Antibody replacements against a chemoreceptor zinc-binding domain-containing protein

The target is a chemoreceptor zinc-binding domain-containing protein, possibly a single domain of it. The site is mostly helical, with loop residues that include the N-terminus.

Target sequence: MKPATEEVLRLRRLWNAHIHSPSPVGGGDPREQEVALYASWIGSVVEVALRGGYLDRNLATMVETRRNEGNERVFRAAGELGEPVRSYVARLIAIEDLLAQLPVK

Starting antibody Fv: VH: EVQLVQSGAEVKKPGSSVKVSCKASGYTFTVQFIHWVRQAPGQGLEWIGDIAMLIGYTKYNQKFKDRATLTVDKSTSTAYMELSSLRSEDTAVYYCARFPSVIYGYGLGVWGQGTLVTVSS VL: DIQMTQSPSSVSASVGDRVTITCKASQSIDDYLAWYQQKPGKSPKLLIYKADDLKSGVPSRFSDSGSGTDFTLTISSLQPEDFATYFCQQSYDGPWTFGGGTKVEIK

A model of the two together, with the target as the first chain:
């Protein structure tokens, strides 16, 4: 197996749990769509990062650019929708924070 | 469930370019990688590169880096492979293929039907 | 690049025969190996990957073994639908590379 940092192992574990859990969003509500778009972006970045076990500079730039835009719309949508959406977003944010801790190469 | 449908066969002159499309249908596009693999007549398989459909992140086989361009149109769930400066040795069937998630490994479980590209004068 | 050397390049066999195909990697790829079946005019079909998920729906007569550099695909009792070309593929490090193929033909 390829060597992995503790951050990568935690990310893989959280992502595995995520993809095996049902999504609480999927309707036509614009707030649900905002959360779903965030989840989709996180998933795409996670899958690329886990393939390599690190963020290369191009991927790190994509992550930084997205984080500079902020998550305010997602936070507002989750607050308005309540549970289980709030907890779902909290878990996605934990995953995003782990992405930011990965080695950059 | 998941289907990949490719554009039709093409006949090209040396020095020109070809752009092959691969339309994905079905469900989740967020974690989908589309890989491009070619097979010259009577030959084995050669990986060209891949692209993450949602974010457009690409990785190329160094052999093709200067001539191949992988792109995606998210609105139509379509991936594209463009190969420029074509030569006769680029004559091959070009496939797109995917795997569901790195959690399950990297086996290419879904393949397009293939696109024959013939390069001749 | 990791080279995948596959042997034999072809084998003639009868229905019911045991067929063994080998694949050698130029460096360790741990267990990041896949096997594909391809029939004439068709796309490759994934048979086996190191993980268990994709073995679902693959007949039990197909099995694989090995790790590191030496890998084997075995068909324990060849059936008419198994006459095809088989490829190995490593996904340990880029670029992903395939073996040259083994054509299994009717004797």
């Amino acid at each position: 197996m390829k060597p992995a940092t503790e951050e990568v192992l935690r990310l893989r574990r959280l992502w595995n749990a995520h993809i095996h859990s049902p999504s609480p969003v999927g309707g036509g509500d614009p707030r649900e769509q905002e959360v779903a778009l965030y989840a989709s972006w996180i998933g795409s970045v996670v899958e690329v990062a886990l393939r390599g076990g690190y963020l290369d500079r191009n991927l790190a730039t994509m992550v930084e650019t997205r984080r500079n835009e902020g998550n305010e719309r997602v936070f507002r949508a989750a607050g308005e929708l309540g549970e289980p959406v709030r907890s779902y977003v909290a878990r996605l944010i934990a995953i995003e924070d782990l992405l930011a801790q990965l080695p950059v190469k | 469930e998941v289907q990949l449908v490719q554009s039709g066969a093409e006949v090209k002159k040396p020095g020109s370019s070809v752009k092959v499309s691969c339309k994905a249908s079905g469900y989740t596009f967020t974690v989908q990688f589309i890989h491009w693999v070619r097979q010259a007549p009577g030959q084995g398989l050669e990986w060209i590169g891949d692209i993450a459909m949602l974010i457009g992140y690409t990785k190329y086989n160094q052999k093709f880096k200067d001539r191949a361009t992988l792109t995606v149109d998210k609105s139509t769930s379509t991936a594209y492979m463009e190969l420029s400066s074509l030569r006769s040795e680029d004559t091959a069937v070009y496939y797109c293929a995917r795997f569901p998630s790195v959690i399950y490994g990297y086996g290419l479980g879904v393949w397009g039907q293939g696109t024959l590209v013939t390069v001749s004068s | 690049d990791i080279q995948m050397t596959q042997s034999p390049s072809s084998v003639s066999a009868s229905v019911g025969d045991r067929v063994t195909i080998t694949c050698k990697a130029s460096q360790s790829i741990d267990d990041y190996l896949a096997w594909y079946q391809q029939k004439p005019g068709k796309s490759p079909k994934l048979l086996i990957y190191k993980a268990d998920d994709l073995k679902s729906g693959v007949p039990s007569r197909f099995s694989d073994s090995g790790s590191g550099t030496d890998f084997t695909l075995t068909i324990s009792s060849l059936q008419p639908e198994d006459f095809a070309t088989y490829f190995c593929q490593q996904s340990y490090d880029g670029p992903w590379t395939f073996g040259g193929g083994t054509k299994v033909e009717i004797k």

HC and LC mark the antibody's heavy and light chains, each numbered sequentially rather than by an antibody convention. Every binding verdict comes from assessing a predicted interface, so structures and outcomes alike are computed, not measured. Each candidate is made from, and compared with, the incumbent, the best design so far.

1. HC Ala52 in CDR-H2 grazes target Ser44 and Val48. What does HC A52I do? Prediction: Computed binding goes down sharply. No reliable pose emerges, but isoleucine may be too bulky this close to the helix.

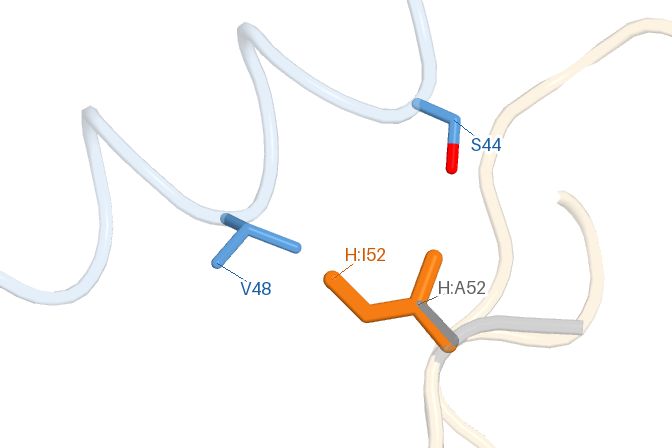
HC A52I is overlaid on the earlier pose, with the old side chain gray, the new one orange, and target Ser44 and Val48 blue. Dashes in these pictures mark polar contacts in a single prediction; the description keeps to bonds found in a majority of the models.

2. HC Ser101 in CDR-H3 hydrogen-bonds to target Glu47. How does HC S101K fare? Prediction: Predicted binding is reduced, and the pose is uncertain. Despite its complementary charge, lysine is probably too long to take over serine's bond.

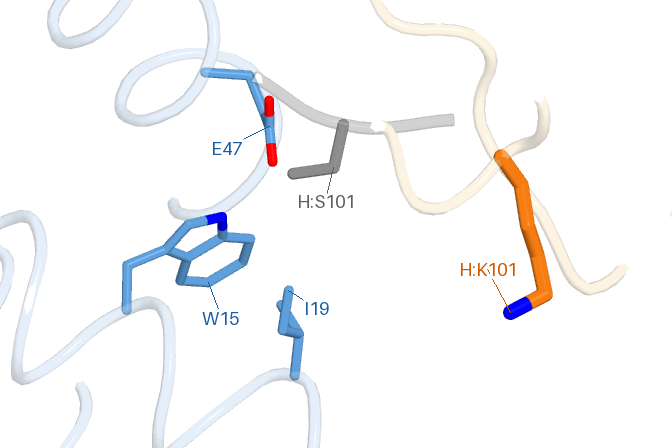
HC S101K is overlaid on the earlier pose beside target Trp15, Ile19 and Glu47.

3. HC Ile103 rests against target Trp15, Asn16 and Ile19, while LC Asp30 touches target Met1 and hydrogen-bonds to its backbone. What follows from HC I103V with LC D30E? Prediction: This candidate is expected to be a weaker binder. It cannot be placed reliably, and either conservative replacement could be responsible.

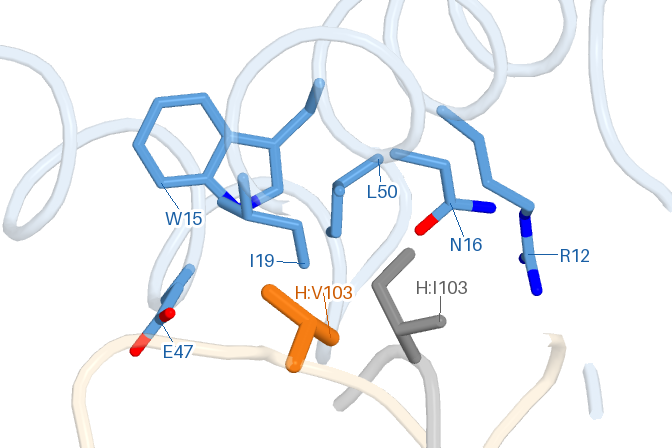
HC I103V appears with target Trp15, Asn16 and Ile19.

4. HC Asp50 forms a salt bridge with target Arg51. What happens with HC D50Q? Prediction: Computed binding goes down. The geometry is unresolved, but losing the negative charge opposite arginine is the likely cost.

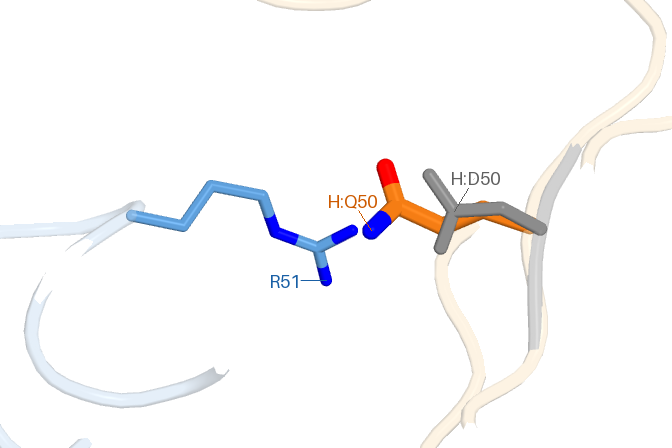
HC D50Q is superimposed on the earlier pose near target Arg51.

5. HC Val31 in CDR-H1 has no consistent target contact. Does HC V31N matter? Prediction: Predicted binding is reduced. With no dependable pose, contacts offer no explanation.

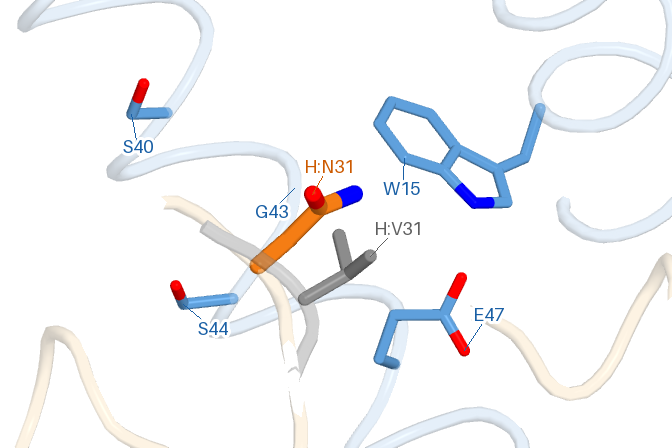
HC V31N is shown with target Ser40, Gly43, Ser44 and Glu47.

6. HC Leu54 in CDR-H2 lies against target Ser40. What does HC L54F do? Prediction: Computed binding goes up sharply, making this the incumbent. The ring reaches target Leu37 and Trp41 as well as Ser40, plausibly burying more nonpolar surface. Elsewhere, HC Val102 gains a backbone hydrogen bond with target Arg12, and LC Tyr32 meets target Met1.

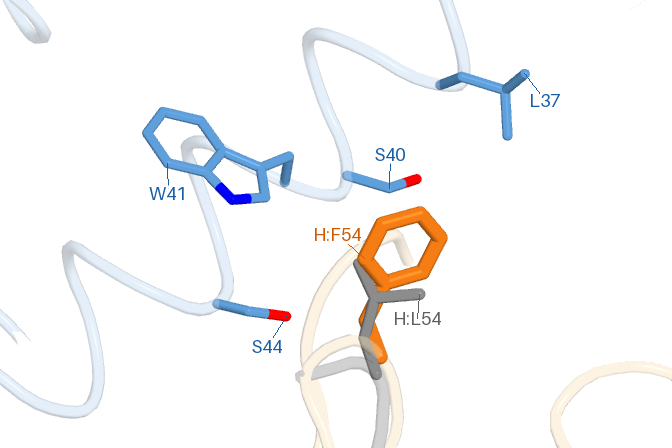
HC L54F appears with target Leu37, Ser40 and Trp41.

7. HC Phe54 now covers target Leu37, Ser40 and Trp41. How does HC F54V compare? Prediction: Predicted binding is essentially unchanged, and phenylalanine stays. Valine touches target Ser40 and Ser44, while HC Val102 loses its bond with target Arg12 and settles against Glu47. The ring therefore seems dispensable, and the contacts do not explain why leucine fares so much worse.

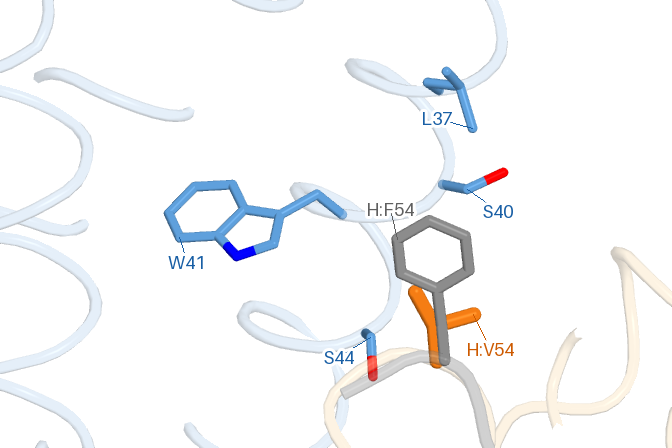
HC F54V is drawn with target Leu37, Ser40, Trp41 and Ser44.

8. HC Tyr104 in CDR-H3 leans on target Ile19 and His20. What comes of HC Y104T? Prediction: The candidate is expected to be a stronger binder and becomes the incumbent. Threonine only brushes those residues, so the gain may reflect relief of crowding.

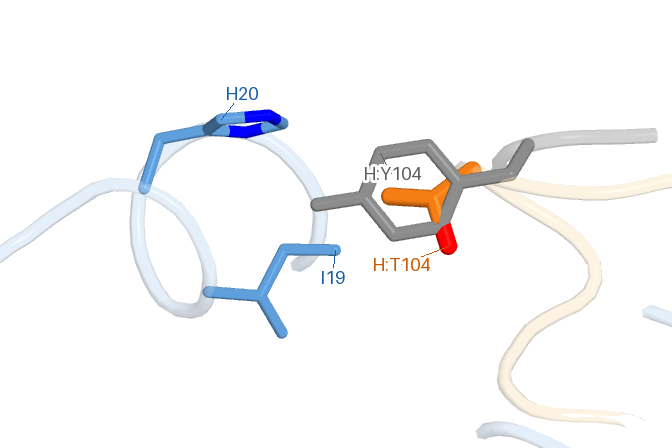
HC Y104T is shown beside target Ile19 and His20.

9. HC Ser101 offers its hydroxyl to target Glu47. What is the effect of HC S101T? Prediction: Predicted binding is greatly reduced, with no trustworthy pose. Threonine keeps the hydroxyl, which suggests that its extra methyl group lacks room.

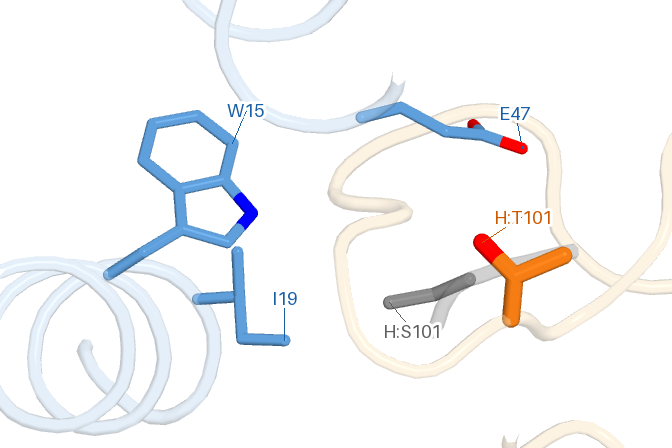
HC S101T appears with target Trp15, Ile19 and Glu47.

10. HC Val102 sits against target Leu50 and Arg51 and makes backbone hydrogen bonds with Arg12 and Glu47. How does HC V102Y fare? Prediction: Computed binding goes down steeply. Tyrosine keeps target Glu47 and Arg51 but loses Arg12 and Leu50. Target Arg51 also parts from HC Phe33 and lies near the like-charged HC Lys59, suggesting that the ring disturbs its surroundings.

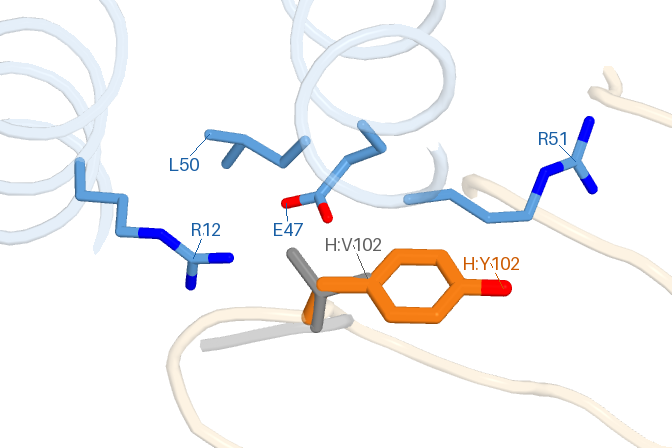
HC V102Y is drawn among target Arg12, Glu47, Leu50 and Arg51.

11. HC Ala52 skims target Ser44 and Val48, and LC Tyr32 contacts target Met1. What do HC A52N and LC Y32Q do together? Prediction: A weaker binder is expected. Asparagine hydrogen-bonds to target Ser44, but glutamine makes no lasting contact. Lost packing or crowding at HC 52 could outweigh the new bond.

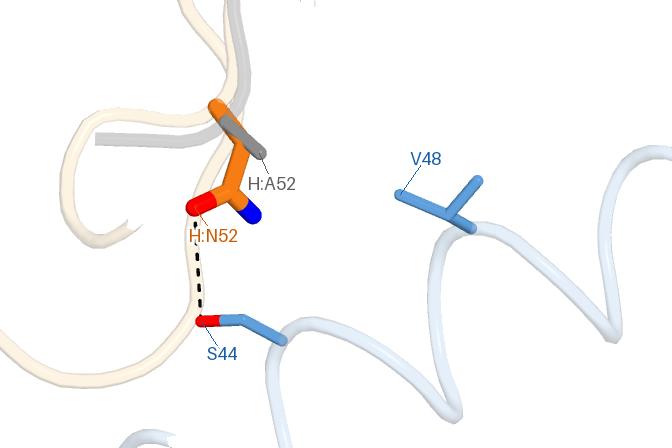
HC A52N appears beside target Ser44 and Val48.

12. HC Ile103 nestles among target Arg12, Trp15, Asn16 and Ile19. What about HC I103N? Prediction: Predicted binding is greatly reduced. No clear pose results, but a polar amide probably suits the nonpolar tryptophan and isoleucine poorly.

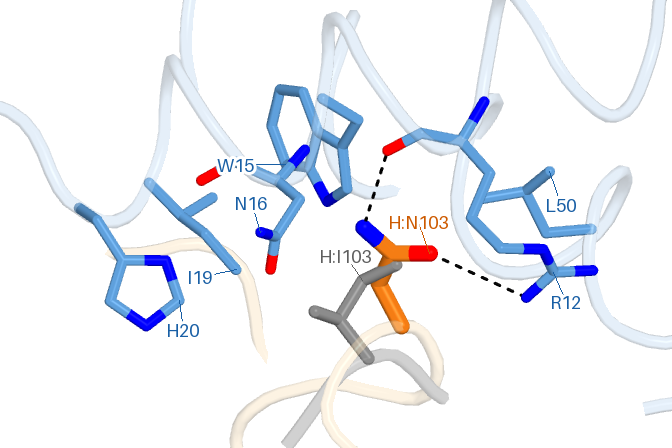
HC I103N is shown with target Arg12, Trp15, Asn16 and Ile19.

13. HC Ile55 lies on target Ser44 and Val45. How does HC I55Y compare? Prediction: This is expected to be a much weaker binder. Its placement is uncertain, though tyrosine may be too large to fit against the helix.

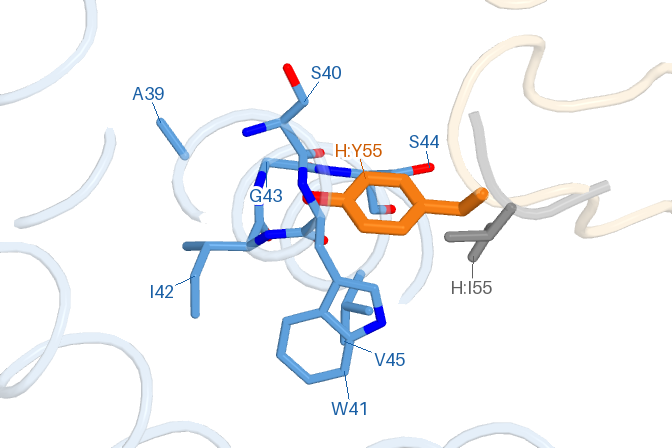
HC I55Y is overlaid on the earlier pose near target Trp41, Ser44 and Val45.

14. HC Val31 lacks a steady partner, whereas HC Val102 engages target Arg12, Glu47, Leu50 and Arg51. What follows from HC V31S with HC V102A? Prediction: Computed binding goes down sharply. Serine grazes target Ser40, Gly43 and Glu47, and HC Tyr57 reaches target Asn58. Alanine loses target Arg12 and Arg51, a plausible cause that the paired replacements cannot isolate.

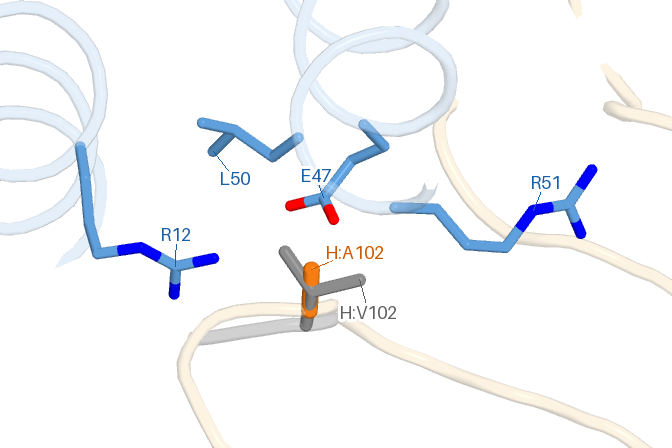
HC V102A appears with target Arg12, Glu47, Leu50 and Arg51.

15. Neither HC Val31 nor LC Gly94, in CDR-L3, contacts the target consistently. What do HC V31T and LC G94D do? Prediction: Predicted binding is improved, and both replacements join the incumbent. Threonine fits against target Gly43 and Ser44, and aspartate forms a salt bridge with target Arg51. HC Phe54, HC Tyr57 and LC Asp30 also gain packing. Either replacement, or both, may account for the improvement.

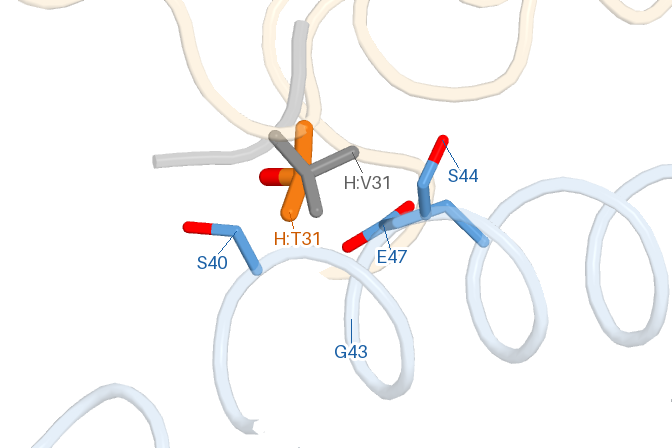
HC V31T is drawn with target Ser40, Gly43, Ser44 and Glu47.

16. HC Phe54 spans target Leu37, Ser40, Trp41 and Ser44, and LC Asp30 hydrogen-bonds to the backbone of target Met1. How does HC F54Q with LC D30L fare? Prediction: Computed binding goes down. Glutamine retains only the serines, leucine merely brushes target Met1 and Lys2, and HC Phe33 leaves target Arg51, although HC Ile55 picks up target Trp41. Lost nonpolar packing and the lost hydrogen bond are both possible causes.

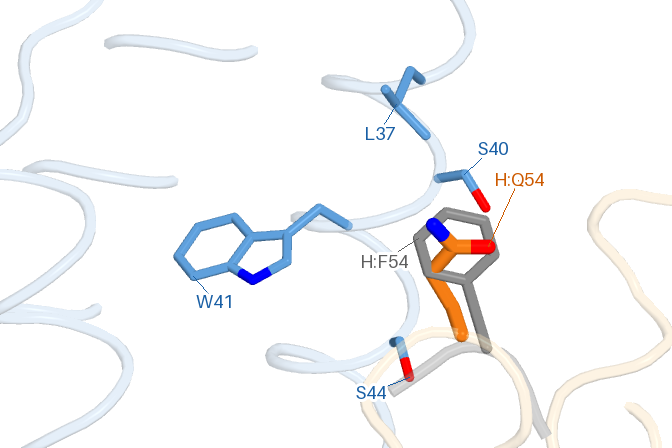
HC F54Q appears with target Leu37, Ser40, Trp41 and Ser44.

17. LC Tyr92 rests on target Lys2 and makes a backbone hydrogen bond with it. What does LC Y92E do? Prediction: Computed binding holds about level, so the incumbent stays. Glutamate touches target Met1 and bonds to its backbone, LC Asp93 forms a salt bridge with target Lys2, and LC Asp30 loses packing against target Met1. These exchanges seem to cancel.

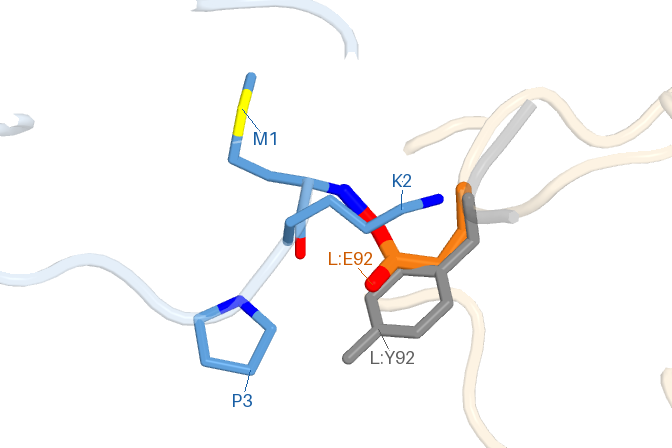
LC Y92E is shown with target Met1, Lys2 and Pro3.

18. With LC Tyr92 still against target Lys2, what comes of LC Y92W? Prediction: Predicted binding is about the same, and tyrosine is kept. Tryptophan preserves the contacts with target Lys2 and adds Met1, perhaps offset by lost packing of LC Asp30 against target Met1 and HC Phe54 against target Ser44.

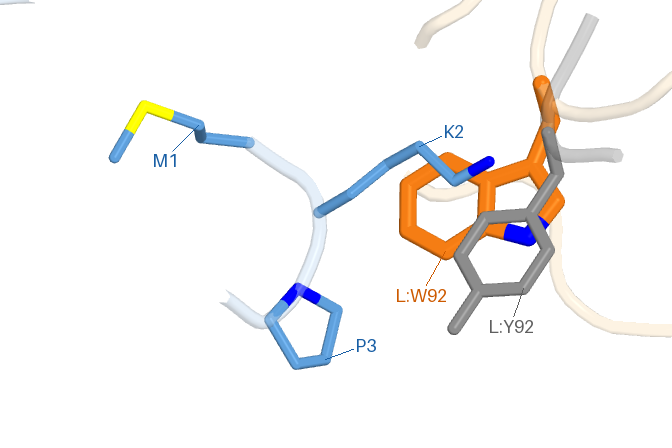
LC Y92W is drawn beside target Met1, Lys2 and Pro3.

The best design overall is candidate 15, carrying HC V31T, HC L54F, HC Y104T and LC G94D. It has a confidently modelled interface and is expected to be a much stronger binder than the start.

Its sequence: VH: EVQLVQSGAEVKKPGSSVKVSCKASGYTFTTQFIHWVRQAPGQGLEWIGDIAMFIGYTKYNQKFKDRATLTVDKSTSTAYMELSSLRSEDTAVYYCARFPSVITGYGLGVWGQGTLVTVSS VL: DIQMTQSPSSVSASVGDRVTITCKASQSIDDYLAWYQQKPGKSPKLLIYKADDLKSGVPSRFSDSGSGTDFTLTISSLQPEDFATYFCQQSYDDPWTFGGGTKVEIK

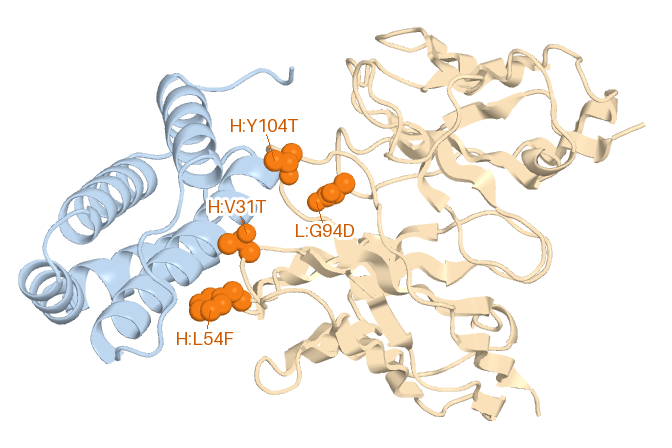
The whole complex shows the target in pale blue and the antibody in pale orange, with side chains that differ from the start as orange spheres.

What does this target want from a binder? In CDR-H3, the predictions favor a small serine at HC 101 for target Glu47, valine at HC 102 against target Leu50 and Arg51, and nonpolar isoleucine at HC 103 against target Trp15 and Ile19. At HC 104, they prefer threonine to the bulkier tyrosine.

Along the target helix bearing Ser40 and Ser44, they favor alanine at HC 52, phenylalanine or valine at HC 54, and isoleucine at HC 55. Target Arg51 appears to want a negative partner at HC 50, while LC Asp94 and HC Thr31 are supported only as a pair. HC Phe33, HC Tyr57 and LC Trp96 supply aromatic contacts but are never varied. At the target's N-terminus, LC 92 tolerates quite different side chains, and keeping LC Asp30 and LC Tyr32 is prudent, though neither is replaced alone.

The predictions argue against added bulk at HC 52, 55, 101 or 102, leucine at HC 54, asparagine at HC 31 or 103, and removing the charge at HC 50.